The target is the host attachment protein from Gammaproteobacteria, possibly just one domain of it: MSNQWIVVSDAARARLFSRDAEHKLTLVDTLKHNESEAHEGDLRTGGKGEIHDSGGSGQHQADPQTTTSEKHADIFAKQVTDRLKSGLNDDAFKELVIVADPSFLGRLRDHMDNPLRDTVRKTLDKNWAQHDQQQIEKQLDNQL

The starting binder is an antibody Fv: VH: QVQLQESGPGLVAPSQSLSITCTVSGFSLTSYGVNWVRQPPGKGLEWLGMIGTGGSTLYNSALKSRLSISKDNSKSQVFLKMNSLHTDDTARYYCARDEYDSFGYWGQGTTLTVSS VL: DIVLTQSPASLSASVGETVTITCRASGNAQIFLAWYQQKQGKSPQLLVYSASRLADGVPSRFSGSGSGTQYSLKINSLQPEDFGSYYCQHLFFGLATFGGGTKLEIK

In silico complex, binder last:
Amino acid sequence: MSNQWIVVSDAARARLFSRDAEHKLTLVDTLKHNESEAHEGDLRTGGKGEIHDSGGSGQHQADPQTTTSEKHADIFAKQVTDRLKSGLNDDAFKELVIVADPSFLGRLRDHMDNPLRDTVRKTLDKNWAQHDQQQIEKQLDNQL
Amino acid sequence: QVQLQESGPGLVAPSQSLSITCTVSGFSLTSYGVNWVRQPPGKGLEWLGMIGTGGSTLYNSALKSRLSISKDNSKSQVFLKMNSLHTDDTARYYCARDEYDSFGYWGQGTTLTVSS
Amino acid sequence: DIVLTQSPASLSASVGETVTITCRASGNAQIFLAWYQQKQGKSPQLLVYSASRLADGVPSRFSGSGSGTQYSLKINSLQPEDFGSYYCQHLFFGLATFGGGTKLEIK
Repeated sequence: MSNQWIVVSDAARARLFSRDAEHKLTLVDTLKHNESEAHEGDLRTGGKGEIHDSGGSGQHQADPQTTTSEKHADIFAKQVTDRLKSGLNDDAFKELVIVADPSFLGRLRDHMDNPLRDTVRKTLDKNWAQHDQQQIEKQLDNQL
Repeated sequence: QVQLQESGPGLVAPSQSLSITCTVSGFSLTSYGVNWVRQPPGKGLEWLGMIGTGGSTLYNSALKSRLSISKDNSKSQVFLKMNSLHTDDTARYYCARDEYDSFGYWGQGTTLTVSS
Repeated sequence: DIVLTQSPASLSASVGETVTITCRASGNAQIFLAWYQQKQGKSPQLLVYSASRLADGVPSRFSGSGSGTQYSLKINSLQPEDFGSYYCQHLFFGLATFGGGTKLEIK
């Protein structure tokens, strides 16, 4: 029985887990950035739900690429928050823990309504987006 | 022993840019984020922004257009830049370590005066 | 964004008195509220985090409480070293907001 969901996310992928009383994770959903909703065509080499801009491409030009990268991050943040809101409406969780970097956490917050924000019990600035589920389980025992 | 220490120019003219350095010791910038806070003379604390362990940033929305925070992990330094200074930017500037639920360690602060 | 309103803005009290400082949040701040003490000419120092947990080394005469939109810092039996300014802080999703401060002065 679980009252808690764990979101492990970056701007390209989010994994949603339920966490039971024995601290075991069950994968509930995986979200990837939907490139069909992207504009400007700057994701032409990427797989679906991936962000392929190199460290320099986020600032290639003063305005257009910065705006495009921010827009893709905002689109994905809304996708993640919409999925979390659906879970809340289905009573799938009472508490939420979010693992993401500060910039993406800020974008998630901006898309949440108050009932969803009120479920968040902790945020963690950890780069666990590439960790497997067992690594995340172990690290959460140290953090929660 | 965790320490943070700010250093900056002290006095700058209006319309110029500010650059302040936070030098940290006793912890790694890959393990903890760092926040910037300022305090005008006789007034309260104002959060400016932060830089996370992975280098992403978050800013006070009222100041975002003028702020840039960056870091050099190998030098244990965090940098605050602020453009288009006004006399209202006169304040003591602090850096503080992010504890996820509080700011547990603060530097001594460095005073910036913006004056002709 | 949550706005924090502290009251009172200033307070005079005598050594040995018990005082309470309040912090009102414009929305539900949950447990994400901290308190700092700043003595004249010094950096702020953490007193309370997660609404009610004392930071290491903070005397037990300090206590924090509250939930939702109403939070308090209580100082039992004031000592001479307790005079200074006090700030509440909301820290959530990496965003920090400070209250306007309360100056506690010797009567």

Binder residues carry H: for the heavy chain or L: for the light, target residues have no prefix, and numbering is sequential along each chain. All structures and shifts in binding here come from computation, not experiment.

The site spans a helical face around Pro102 to Arg109, a stretch from Arg117 to Arg121, and a strand leading to Asp125. In the starting design, CDR-H2 meets Asp101, Pro102, Ser103 and Asp125, while CDR-L1 lies along Asp118 to Arg121. CDR-L3 reaches a largely hydrophobic pocket between helix and strand, and the framework residue L:Asp1 forms a salt bridge with Arg109. Each step is made on, and compared with, the best design so far, called the baseline.

Step 1 pairs H:G52L with L:F93L, and predicted affinity is far lower. H:Gly52 in CDR-H2 only grazes Pro102 and Asp125, whereas L:Phe93 in CDR-L3 fills the pocket of Ile98, Leu105, Arg109, Met112, Val120 and Thr123. The variant cannot be placed reliably on the target. Leucine may crowd the first position or underfill the second.

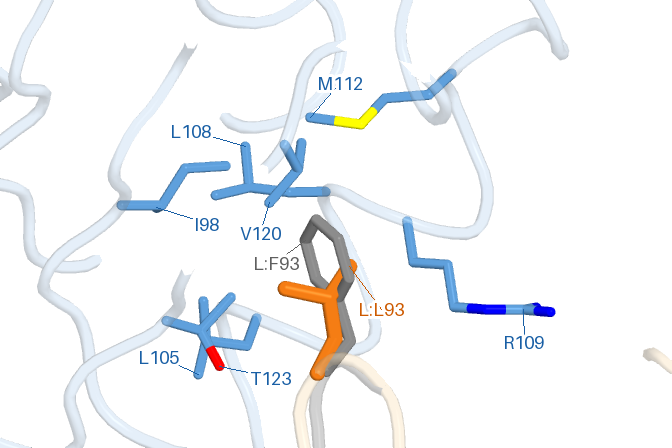
L:F93L on the baseline's pose near Ile98, Leu105 and Met112, with the old side chain gray, the new one orange and target residues blue. Only one of the repeated predictions is pictured each time, with dashes for its possible hydrogen bonds; a bond that most other predictions lack is treated as absent in the text.

Step 2, H:G52A with L:Q30K, also gives much lower predicted affinity. L:Gln30 in CDR-L1 rests on Asp118 and hydrogen-bonds to the backbone of Asp118 and Val120. Lysine could complement the aspartate's charge but may not reproduce the amide's bonds, and even alanine may be too large in place of H:Gly52. No dependable model of the complex emerges to settle it.

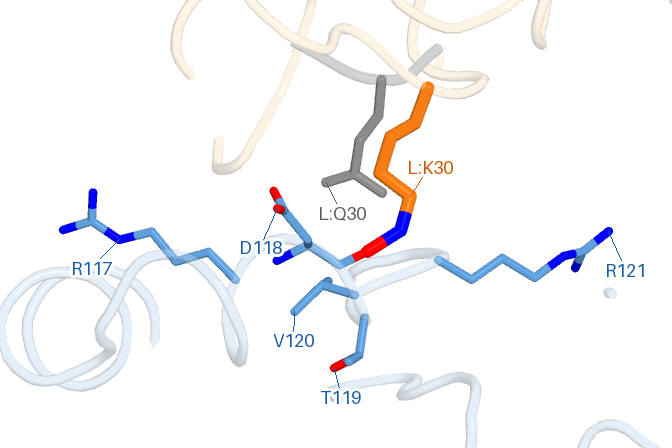
L:Q30K beside Asp118, Thr119 and Val120.

With H:T53R and L:F93N in step 3, predicted affinity falls sharply. H:Thr53 in CDR-H2 holds Asp125 through backbone and side-chain hydrogen bonds. The new contacts are uncertain, but a long arginine probably cannot keep that close geometry, and asparagine offers the hydrophobic pocket only a small polar group.

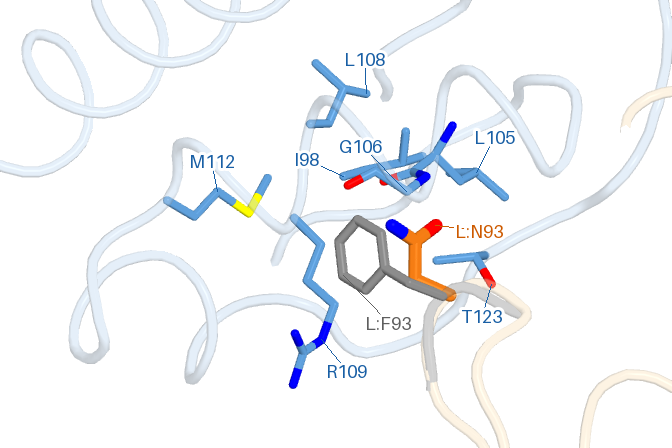
L:F93N overlaid on the baseline's pose among Ile98, Leu105, Arg109 and Met112.

Step 4 makes neighboring CDR-L1 swaps, L:I31S and L:F32W, and predicted affinity is lower. Serine loses the faint contact of L:Ile31 with Arg121. Tryptophan keeps the phenylalanine's packing against Arg121 and adds Lys122, while H:Tyr100 settles against Leu124. These added contacts do not explain the loss; perhaps the isoleucine helps shape the loop.

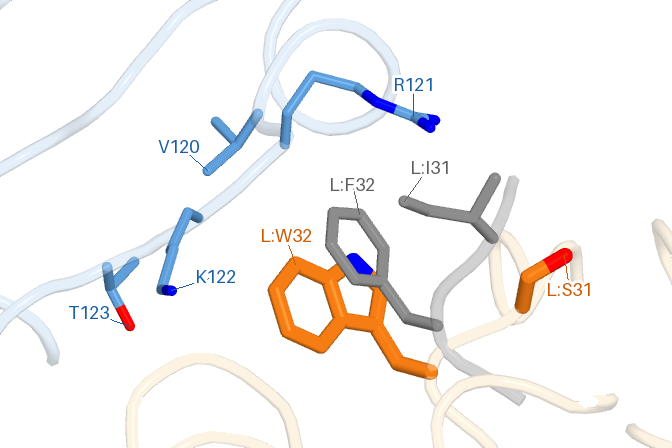
L:I31S and L:F32W near Arg121 and Lys122.

The single swap of step 5, H:S56E, lowers predicted affinity. H:Ser56 in CDR-H2 hydrogen-bonds to Asp101 and the backbone of Ser103. Glutamate still lies against both residues, but loses those bonds and brings its negative charge close to Asp101. Trading hydrogen bonds for repulsion is the likely cost.

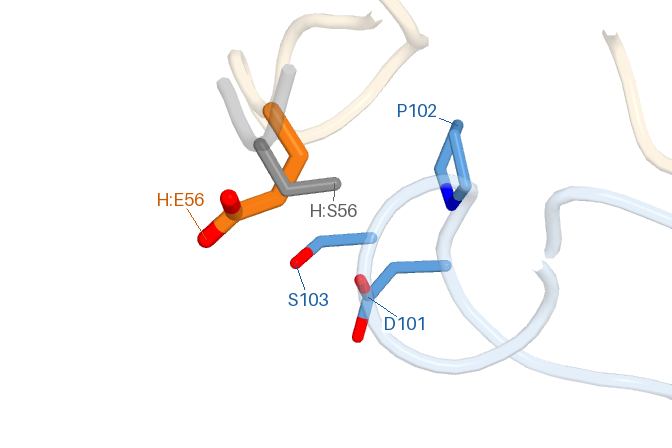
H:S56E with Asp101, Pro102 and Ser103.

Step 6 tries H:Y100K in CDR-H3, and predicted affinity is far lower. The tyrosine only brushes Thr123. Lysine makes more contact, leaning on Leu124 and hydrogen-bonding to Gln143, and L:Gln30 gains a bond to the Arg117 backbone. However, the new positive charge sits close to Lys126, which appears to outweigh those gains.

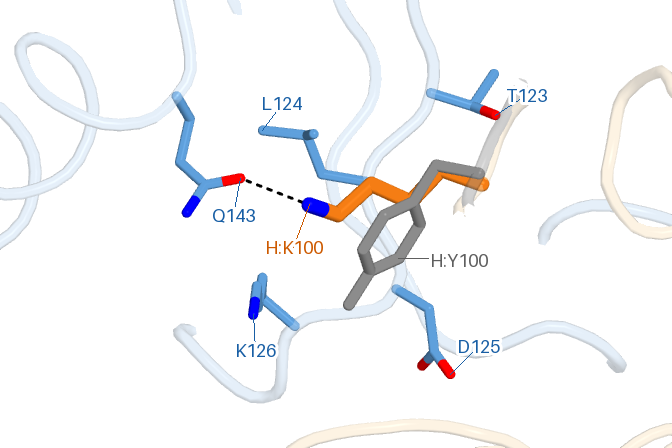
H:Y100K near Leu124, Lys126 and Gln143.

Step 7 is L:F92L in CDR-L3, and predicted affinity is higher. The phenylalanine lies against Val120, while leucine merely skims Thr123. H:Tyr100 gains packing with Leu124, but it also does so in steps 4 and 5, so the contacts leave the improvement unexplained. This design becomes the baseline.

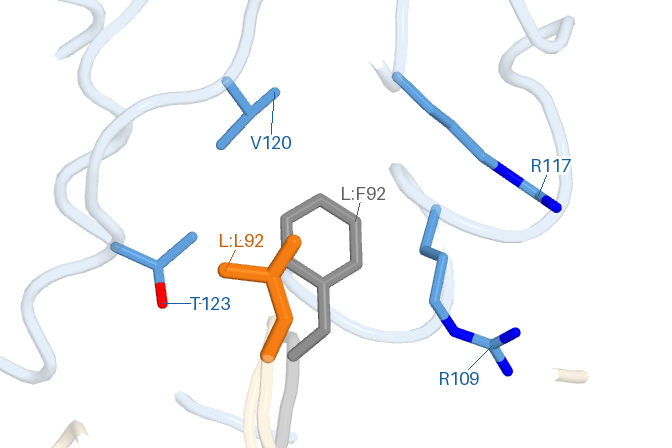
L:F92L with Arg109, Arg117, Val120 and Thr123.

Combining H:L58W and L:Q30K in step 8 leaves predicted affinity far below the new baseline. H:Leu58 in CDR-H2 lightly touches Pro102 and Gly106, where tryptophan may be too bulky. Lysine again removes the amide of L:Gln30 that bonds to the target backbone. The binding arrangement is unresolved, and either swap could be responsible.

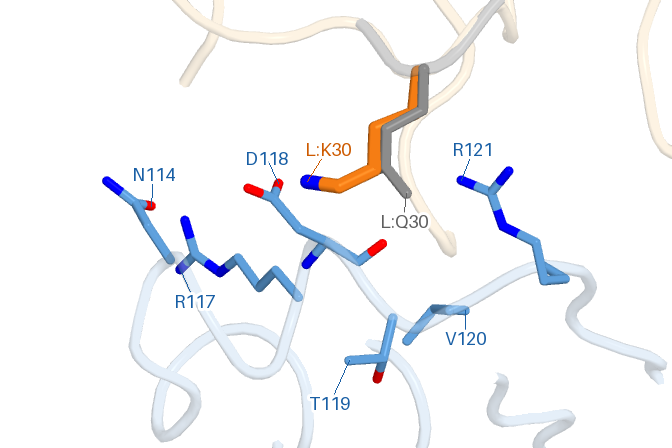
L:Q30K set on the baseline's pose near Arg117, Asp118 and Val120.

Step 9 brings H:S56N and L:L92I, with much lower predicted affinity. Asparagine is polar but longer than serine, and may miss the bonds to Asp101 and Ser103. L:Leu92 has little target contact to lose, though isoleucine's branching near the backbone could disturb CDR-L3. Without a trustworthy structure, both ideas are conjecture.

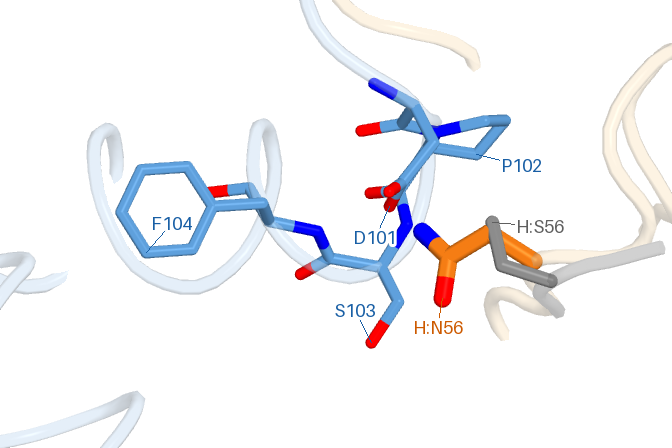
H:S56N on the baseline's pose beside Asp101, Ser103 and Phe104.

In step 10, H:L58G and L:N28L together reduce predicted affinity greatly. Both original residues are marginal contacts in this baseline, H:Leu58 near Pro102 and Gly106 and L:Asn28 of CDR-L1 near Asp118. So little contact hardly accounts for the drop, and the variant has no reliable placement. Glycine may loosen CDR-H2, or leucine may sit poorly beside the aspartate.

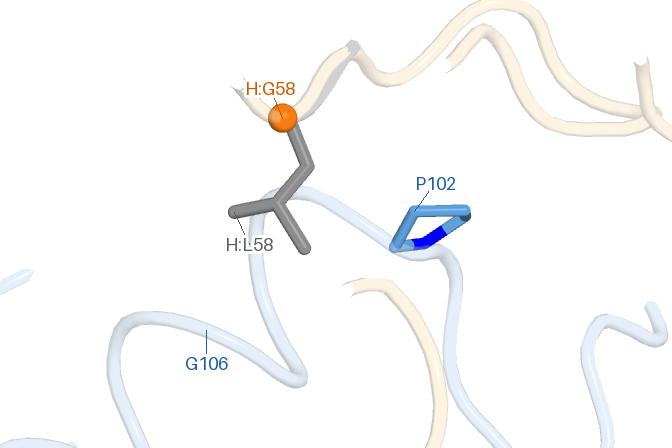
H:L58G overlaid on the baseline's pose with Pro102 and Gly106.

Step 11 tests H:T53Y with L:F93R, and predicted affinity is again far lower. The swaps replace the threonine bonded to Asp125 with a bulky ring, and the ring in the pocket with a charged group. Burying arginine beside Arg109 is probably costly, although the model is too uncertain to show where either side chain goes.

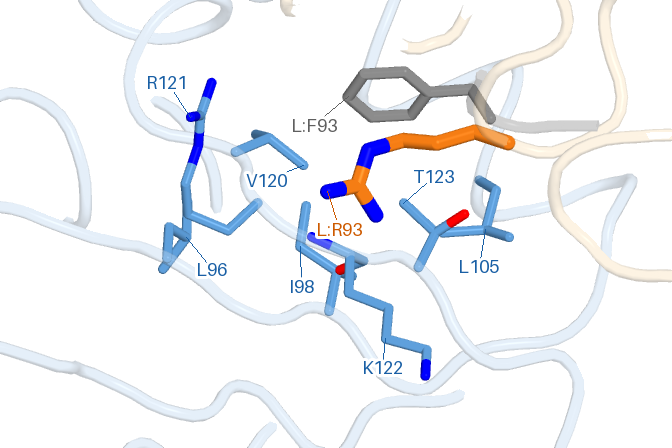
L:F93R on the baseline's pose among Ile98, Leu105, Val120 and Thr123.

Step 12 combines H:Y100Q and L:A51V, and predicted affinity rises. In this baseline H:Tyr100 rests against Leu124 and Asp125. Glutamine keeps the Leu124 contact and hydrogen-bonds to the Asp125 backbone without bringing a charge near Lys126. In CDR-L2, neither L:Ala51 nor L:Val51 holds a steady target contact, while elsewhere L:Asn28 regains the hydrogen bond to Asp118 it has in the starting design. Glutamine offers the more direct explanation, but the swaps are not tested apart. Both pass into the baseline.

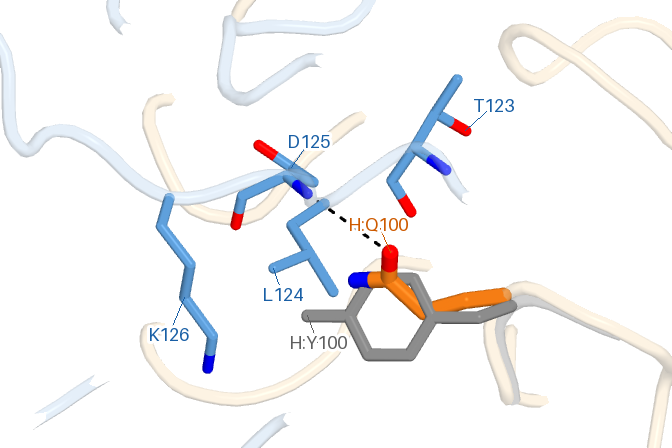
H:Y100Q alongside Leu124, Asp125 and Lys126.

Step 13 applies L:L92F, reversing step 7, and predicted affinity is essentially unchanged. Leucine only grazes Val120 and Thr123, and phenylalanine restores packing against Val120. Leucine's earlier advantage thus seems to depend on the rest of the design. The baseline keeps L:Leu92.

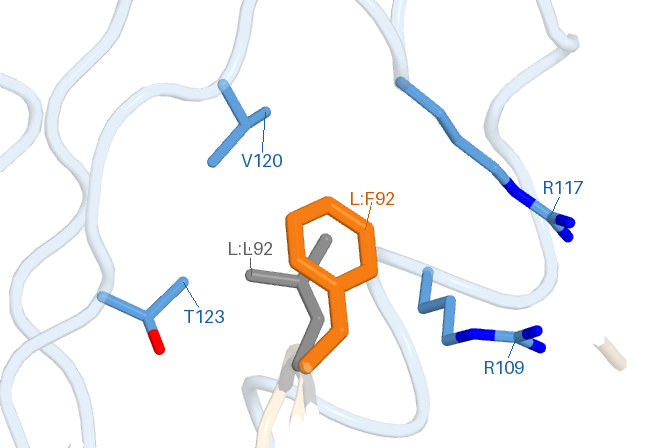
L:L92F near Arg117, Val120 and Thr123.

Step 14 repeats L:L92F together with L:L95F, giving higher predicted affinity. L:Leu95 in CDR-L3 lies against Arg109, and the larger phenylalanine covers Gly106 too. L:Phe92 now reaches Arg109 and Arg117 as well as Val120. Flat rings plausibly suit the long arginine side chains and the helix surface left open by glycine. Since L:L92F alone is neutral, the gain points to L:L95F, by itself or in concert with L:Phe92. Both swaps are kept.

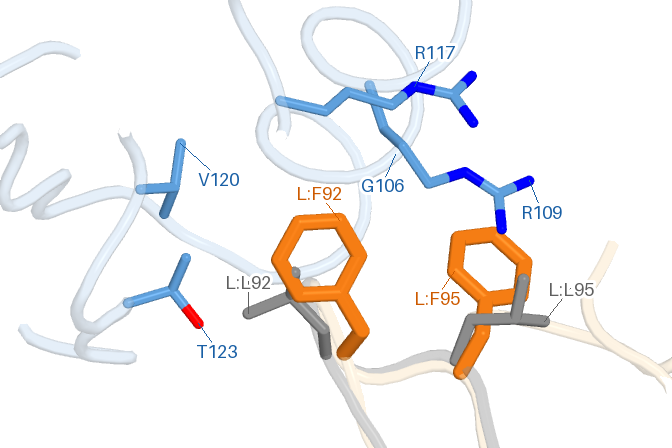
L:L92F and L:L95F with Gly106, Arg109, Arg117 and Val120.

Step 15 introduces H:G52A and H:L58Y, and predicted affinity is far lower. H:Leu58 by now sits against Pro102, with H:Gly52 just touching Pro102 and Asp125. Both swaps add bulk and may push CDR-H2 off this surface, though no credible complex is available to confirm it. Neither is kept.

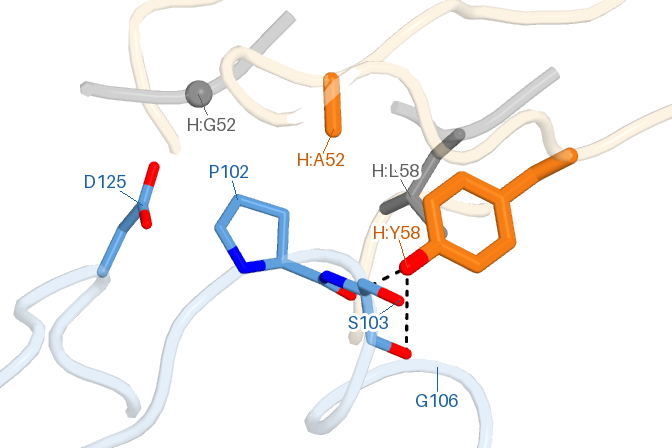
H:G52A and H:L58Y near Pro102, Gly106 and Asp125.

The best design overall comes from step 14, with far higher predicted affinity than the start. It carries H:Y100Q, L:A51V and L:L95F, with the original L:Phe92 restored: VH: QVQLQESGPGLVAPSQSLSITCTVSGFSLTSYGVNWVRQPPGKGLEWLGMIGTGGSTLYNSALKSRLSISKDNSKSQVFLKMNSLHTDDTARYYCARDEQDSFGYWGQGTTLTVSS VL: DIVLTQSPASLSASVGETVTITCRASGNAQIFLAWYQQKQGKSPQLLVYSVSRLADGVPSRFSGSGSGTQYSLKINSLQPEDFGSYYCQHLFFGFATFGGGTKLEIK

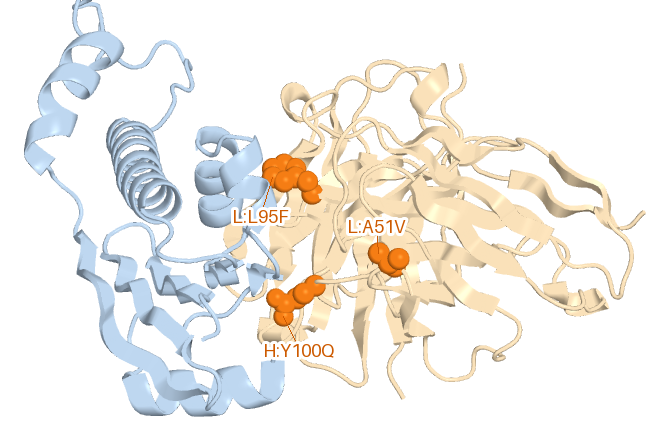
The final complex, with the target pale blue, the binder pale orange and side chains that differ from the start as orange spheres.

For this target, the predictions favor an aromatic CDR-L3: L:Phe93 in the hydrophobic pocket, L:Phe95 over Gly106 and Arg109, and L:Phe92 against Val120 and the arginines. Around it they favor neutral hydrogen-bonding side chains, with H:Thr53 and H:Gln100 at Asp125, H:Ser56 at Asp101 and Ser103, and L:Asn28 and L:Gln30 at Asp118. H:Met50 and H:Leu58 cover Pro102, L:Phe32 meets Arg121, and L:Asp1 pairs with Arg109.

The clearest thing to avoid is like charge, whether an acid beside Asp101 or a base beside Lys126. Every design that replaces L:Phe93, L:Gln30, H:Gly52, H:Thr53 or H:Leu58 also has far lower predicted affinity. Those swaps all come in pairs, so keeping these residues is prudent even though the individual cost of changing each is unknown.